Researcher: The target is a CGGC domain-containing protein from Bacillota: MANVLIVACNKIRDISCIACLKCFKAAQLKEGEFARYDSVQIAGLSGCGDCPGLVMPKVGLVMEMADYLLQDVDAIHLATCMVRAKNTAACPIDLNDIKAKLEAKYGKPVVIGTHNY

The starting nanobody, numbered sequentially like the target, is: QLQLVESGGGLVQAGGSLRLSCTASGFRRNMGWFRQGPGKEREFVASIFNSVKYEYYADSVKGRFTISRDNAKNTLYLQMNSLKSEDTAVYYCATNKRARSNIRKPENMKYWGKGTRVTVSS

Folding the sequences together gives this model.
Amino acid sequence: MANVLIVACNKIRDISCIACLKCFKAAQLKEGEFARYDSVQIAGLSGCGDCPGLVMPKVGLVMEMADYLLQDVDAIHLATCMVRAKNTAACPIDLNDIKAKLEAKYGKPVVIGTHNY
Amino acid sequence: QLQLVESGGGLVQAGGSLRLSCTASGFRRNMGWFRQGPGKEREFVASIFNSVKYEYYADSVKGRFTISRDNAKNTLYLQMNSLKSEDTAVYYCATNKRARSNIRKPENMKYWGKGTRVTVSS
Repeated sequence: MANVLIVACNKIRDISCIACLKCFKAAQLKEGEFARYDSVQIAGLSGCGDCPGLVMPKVGLVMEMADYLLQDVDAIHLATCMVRAKNTAACPIDLNDIKAKLEAKYGKPVVIGTHNY
Repeated sequence: QLQLVESGGGLVQAGGSLRLSCTASGFRRNMGWFRQGPGKEREFVASIFNSVKYEYYADSVKGRFTISRDNAKNTLYLQMNSLKSEDTAVYYCATNKRARSNIRKPENMKYWGKGTRVTVSS
């Protein structure tokens, strides 16, 4: 059972991807970037920390809460909506940079993407 | 109390191979190998996150060492090939429970085995 944290674009999930249904459906069906796991459970869903991008401190708070709740987090997915925010919302977040920083800080795999578009 | 017991260390000539084992008294989601060479601090070697099919290696061992795990036996393995004299160290398995702890950092490990000595002669 892979326990995954999803980080989503706060702007897009309130406008077009309401309630992150595509990410939850992809995890349920093990599609998109979740196909790499034998089984997957969404351990949490976090926002990006809003523009211009506060992903690092936001994930820091999530991991503190996960420790408090004894919730495992095995991988972090930067959701497909964050990838699309670059083109549709001029999002300034550099996903490759955030991936590298999160991997270095937590020693966990960080995956860019969730569902297929 | 979680107990970790390493085995399989020994003396080997450079270019040779060894396989280390670590038996755990309980299940852990992630586990790693560390080593301490003469006069050095403990350093990260490899980690495995079986639930996410993820293996990570220190640059100094990448391509030569392979980490693996047998969940039915609660046993972690380290296959060490193409050994070099600088691989001489006491090898430890280790783990931690916390979600935010980086298993690649020795200071974050809570549970350690006693270690198994590997000596690589030239």

Modeller: All structures and binding outcomes here are computed, not measured.

Researcher: Were the binder to carry tyrosine in place of Ala99, how would it fare against the starting baseline?

Modeller: Likely far worse. Ala99 rests against target Val73 while its backbone hydrogen-bonds to target Asp67 and Lys108. The variant cannot be placed reliably, suggesting that this close approach leaves no room for a ring.

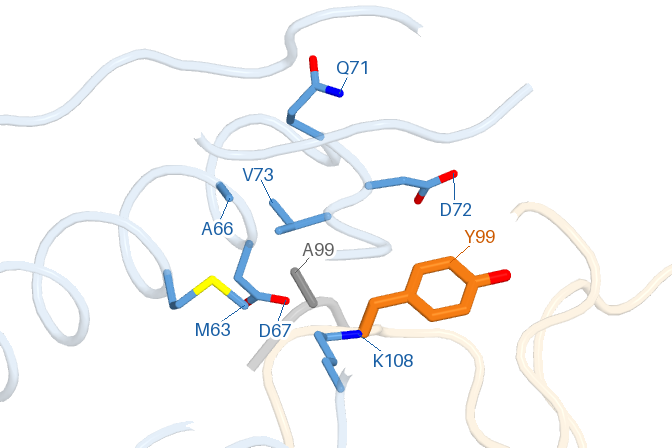
Tyrosine (orange) in place of binder Ala99 (gray), with target residues including Asp67, Val73 and Lys108 (blue). In every panel, a dashed line is a polar contact in that particular model; some don't hold up in repeat predictions, and the text doesn't count them.

Researcher: Does binding survive serine in place of Arg104?

Modeller: No, it is predicted to weaken sharply. Arg104 lies against target Gly107, and with serine no dependable binding mode emerges. Glycine leaves the target's backbone exposed, and serine may be too short to cover it.

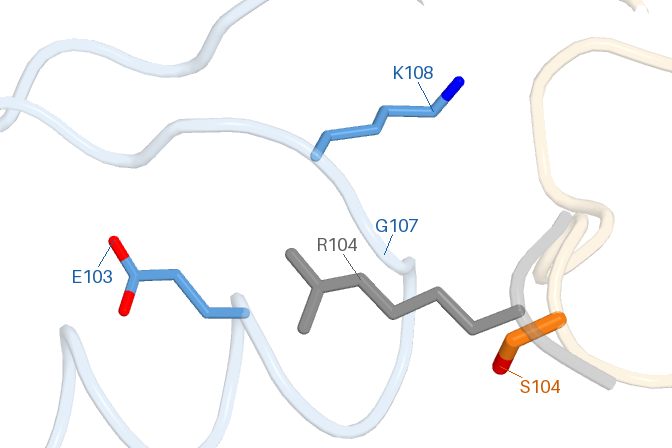
Serine in place of binder Arg104, with target Glu103, Gly107 and Lys108.

Researcher: Is methionine in place of Arg100 better, worse or the same?

Modeller: Worse, by prediction. Arg100 forms salt bridges with target Glu64 and Asp67, touches Met63 and Tyr106, and bonds to Asp67 through its backbone. Methionine leaves the docking uncertain, perhaps because it offers this acidic patch no polar partner.

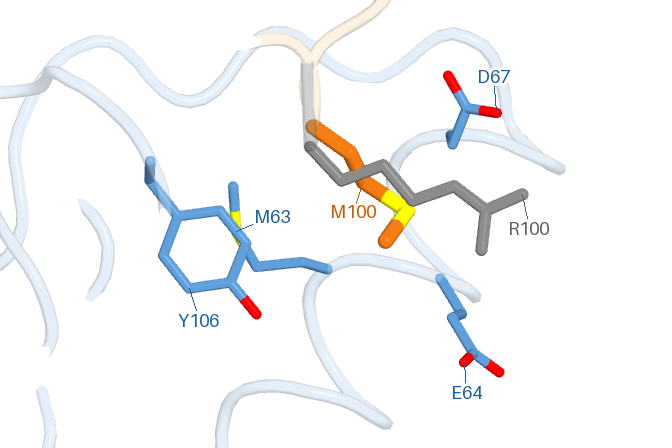
Methionine in place of binder Arg100, with target Met63, Glu64, Asp67 and Tyr106.

Researcher: Will glycine in place of Arg104 let the binder engage more strongly?

Modeller: No, far less strongly in the prediction, with no settled arrangement of the complex. Removing the side chain probably sacrifices the contact with target Gly107 and may loosen the binder's loop.

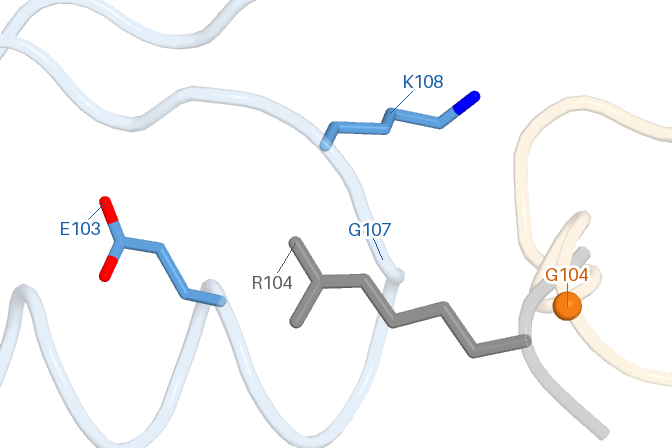
Glycine in place of binder Arg104, with target Glu103, Gly107 and Lys108.

Researcher: Is leucine in place of Arg98 worth synthesizing for tighter binding?

Modeller: Probably not; predicted binding is about unchanged. Arginine only grazes target Asp67, whereas leucine sits against it. However, binder Arg100 loses its salt bridge to target Glu64 and its contact with Tyr106, which may cancel any gain. The baseline stays.

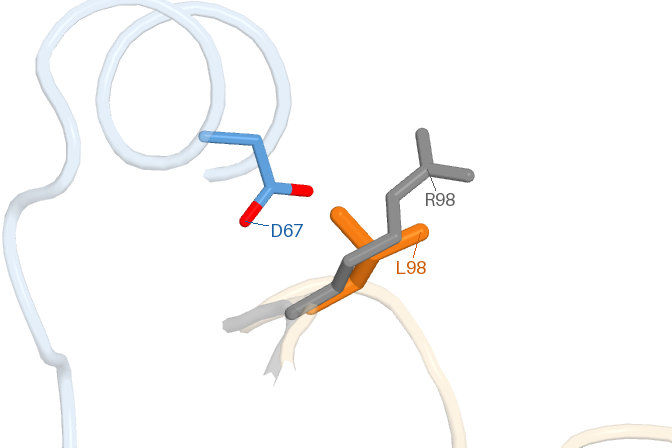
Leucine in place of binder Arg98, with target Asp67.

Researcher: What happens with tryptophan in place of Arg29?

Modeller: Predicted binding falls steeply. Arg29 pairs with target Asp72 and Asp74 and hydrogen-bonds to the backbone of target Met1. Tryptophan gives no trustworthy complex, plausibly because a neutral ring cannot replace those salt bridges.

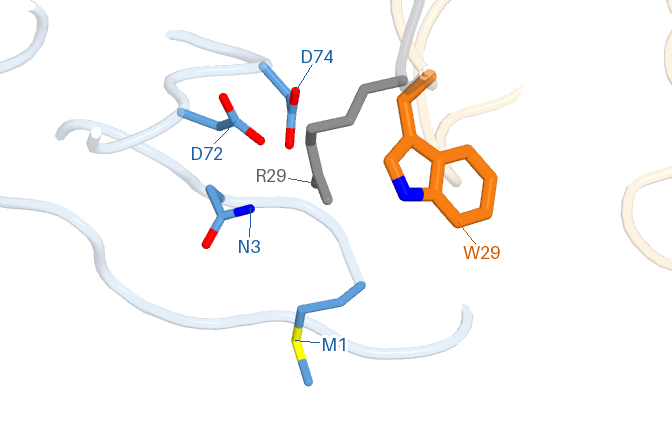
Tryptophan in place of binder Arg29, with target Met1, Asp72 and Asp74.

Researcher: How would glycine in place of Arg100 fare against the baseline?

Modeller: Likely far worse, and the binder's placement becomes uncertain. Glycine has no side chain to meet target Glu64 or Asp67, and its flexibility may also unsettle the backbone bond to Asp67.

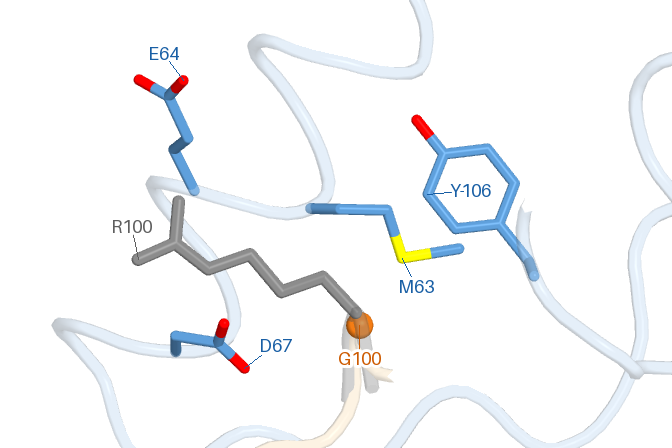
Glycine in place of binder Arg100, with target Met63, Glu64, Asp67 and Tyr106.

Researcher: Does binding stay intact with glutamine in place of Arg104?

Modeller: No, it is expected to weaken greatly. Although fairly long and polar, glutamine also yields no reliable docking. Arginine's reach or charge may matter, but its modest contact with target Gly107 does not fully explain such sensitivity.

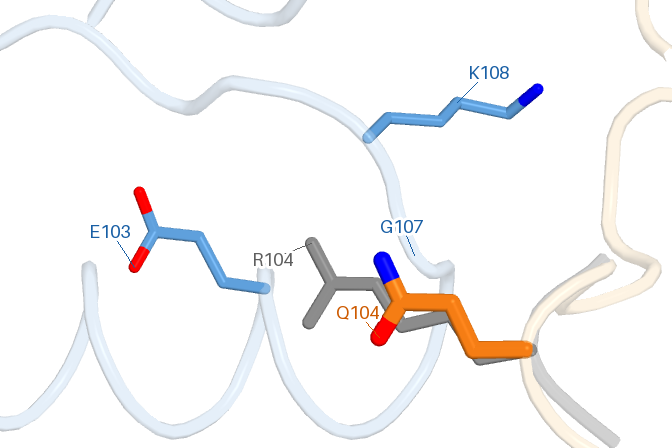
Glutamine in place of binder Arg104, with target Glu103, Gly107 and Lys108.

Researcher: Is serine in place of Arg100 better than the baseline, worse or the same?

Modeller: Better, as modelled, so this becomes the baseline. Serine gives up arginine's salt bridges and packing, but keeps the backbone bond to target Asp67 and adds a side-chain hydrogen bond to it. A compact hydroxyl, which methionine and glycine both lack, may suit that carboxylate better than a long, mobile side chain.

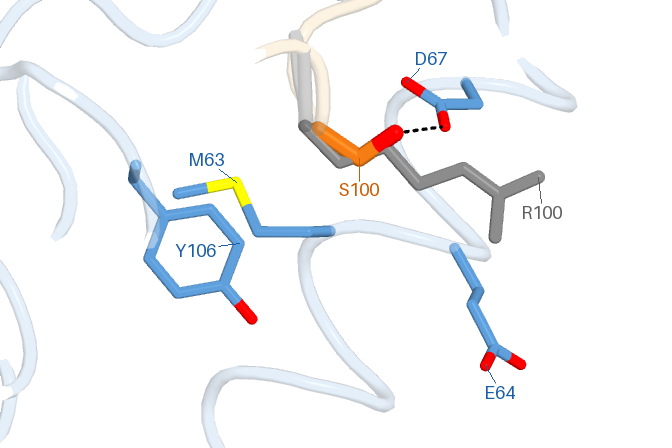
Serine in place of binder Arg100, with target Met63, Glu64, Asp67 and Tyr106.

Researcher: Will leucine in place of Asn102 strengthen the interaction?

Modeller: No, computed binding is much weaker. Asn102 hydrogen-bonds to the backbone of target Ala104 and Lys105, at a helix end, and nestles against Lys105 and Tyr106. Leucine is similar in size but cannot make those bonds, which may be why no clear binding mode appears.

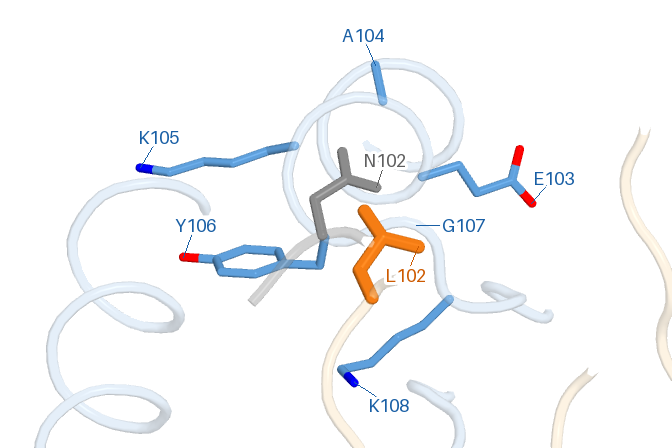
Leucine in place of binder Asn102, overlaid on the baseline's pose, with target Ala104, Lys105 and Tyr106.

Researcher: Is glycine in place of Arg98 worth making?

Modeller: No, it is predicted to bind worse. In this baseline, Arg98 leans on target Asp67 and forms a salt bridge with it, whereas glycine hardly reaches it. New contacts from binder Phe49 to target Lys108 and binder Ser100 to target Met63 apparently do not compensate.

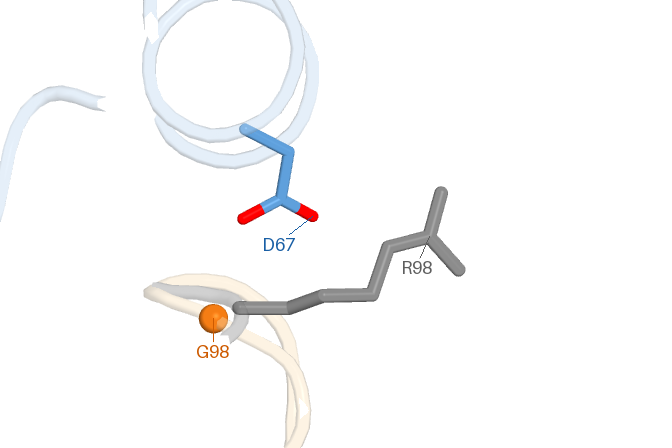
Glycine in place of binder Arg98, with target Asp67.

Researcher: What does asparagine in place of Ser100 do to binding?

Modeller: Modelled binding decreases. Asparagine trades serine's bonds to target Asp67 for bonds to the backbone of target Gln71 and Val73, plus contacts with Met63 and Lys108. Binder Ala99 shifts from target Val73 to Asp72, and binder Phe49 meets target Lys108. Holding Asp67 seems to matter more than these additions.

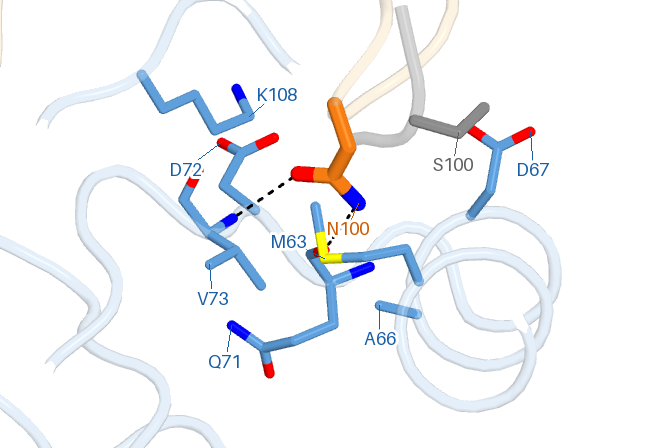
Asparagine in place of binder Ser100, with target Met63, Asp67, Gln71, Val73 and Lys108.

Researcher: Were the binder to carry leucine in place of Val52, how would it compare?

Modeller: Likely far worse than the baseline. Val52 fits among target Ala2, Tyr37, Asp74 and Pro109. The leucine variant finds no convincing fit, so this niche may be too tight for a longer side chain.

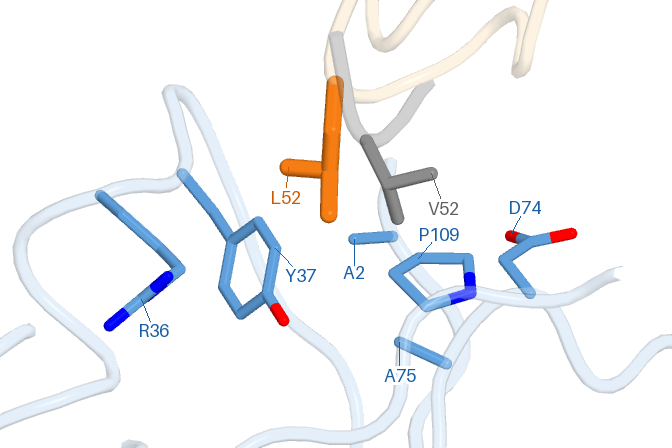
Leucine in place of binder Val52, overlaid on the baseline's pose, with target Ala2, Tyr37, Asp74 and Pro109.

Researcher: With Ser100 present, does binding survive leucine in place of Arg98?

Modeller: Yes, and it is predicted to improve, so the substitution joins the baseline. Leucine loses the salt bridge to target Asp67 but stays against it, which alone does not explain the gain. Unlike in the earlier step, the binder has no Arg100 contacts to lose, which may account for the difference.

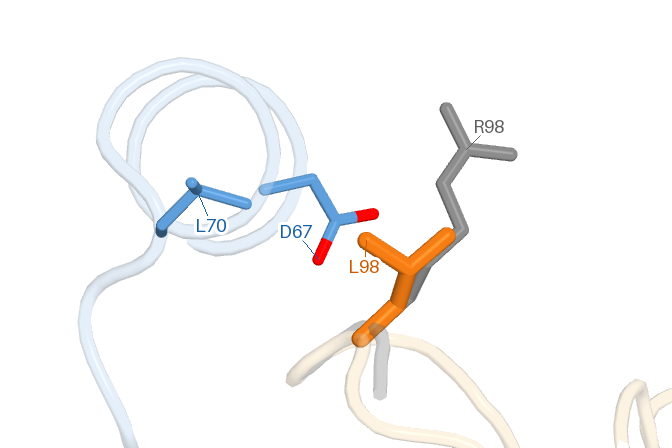
Leucine in place of binder Arg98, with target Asp67 and Leu70.

Researcher: Is phenylalanine in place of Ser51 better, worse or the same?

Modeller: Better in the prediction, and it is carried forward. Serine's hydrogen bond to target Asp74 gives way to a ring lying against target Met1 and Ala2. Binder Phe49 gains target Pro109, while binder Val52 and Tyr54 lose target Ala2 and Lys108, respectively. Covering the target's nonpolar N-terminal side chains probably outweighs those losses.

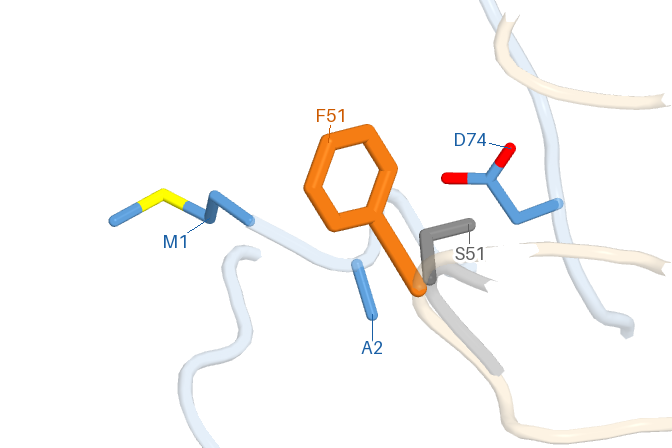
Phenylalanine in place of binder Ser51, with target Met1, Ala2 and Asp74.

Researcher: Will arginine in place of Leu98 now let the binder engage more strongly?

Modeller: No, about as strongly by prediction, so leucine stays. Leucine rests on target Asp67 and arginine merely brushes it, suggesting that this contact matters little in the present baseline.

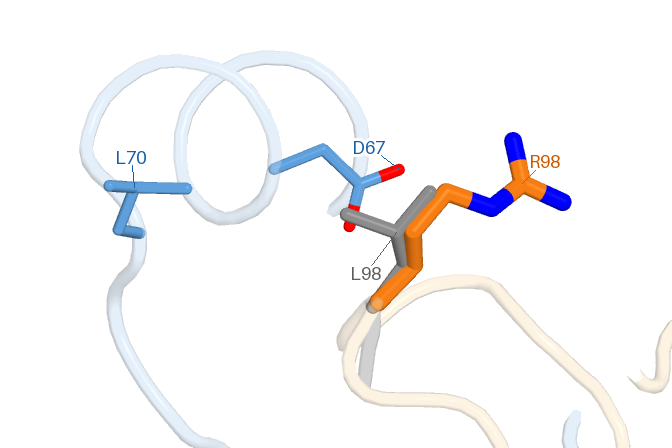
Arginine in place of binder Leu98, with target Asp67 and Leu70.

Researcher: Which design ranks best overall?

Modeller: The one carrying Phe51, Leu98 and Ser100, which has a confidently modelled interface and is predicted to bind far better than the start: QLQLVESGGGLVQAGGSLRLSCTASGFRRNMGWFRQGPGKEREFVASIFNFVKYEYYADSVKGRFTISRDNAKNTLYLQMNSLKSEDTAVYYCATNKLASSNIRKPENMKYWGKGTRVTVSS

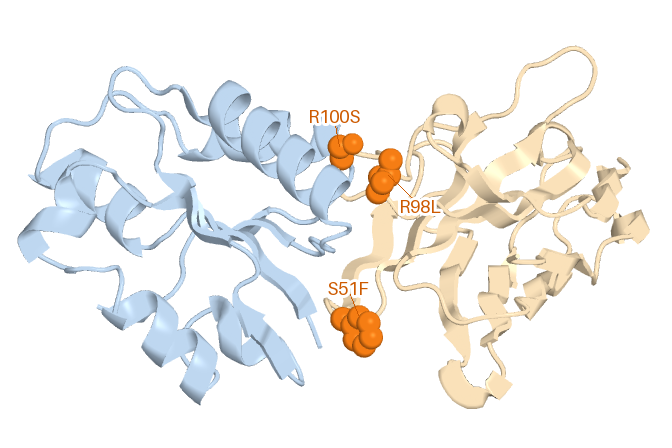
The whole final complex, with the target pale blue, the binder pale orange and side chains differing from the start as orange spheres.

Researcher: What does this target want from a binder?

Modeller: The predictions favor polar partners for its acidic residues: binder Arg29 for target Asp72 and Asp74, and the small hydroxyl of binder Ser100 for target Asp67. Binder Lys53 also pairs with target Asp38, though no step tests it. Along the target's stretch from Ala104 to Gly107, they favor keeping binder Asn102 and Arg104.

Nonpolar groups appear to need the right size: in the binder, a ring at 51 against target Met1 and Ala2, a compact valine at 52, which joins Phe49 and Tyr54 around target Pro109, and alanine at 99. Leucine at 98 matches or beats arginine, depending on the other substitutions.

The predictions argue against extra bulk at binder positions 52 and 99, glycine at 98 or 100, methionine or asparagine at 100, nonpolar replacements at 29 and 102, and shorter, neutral side chains at 104.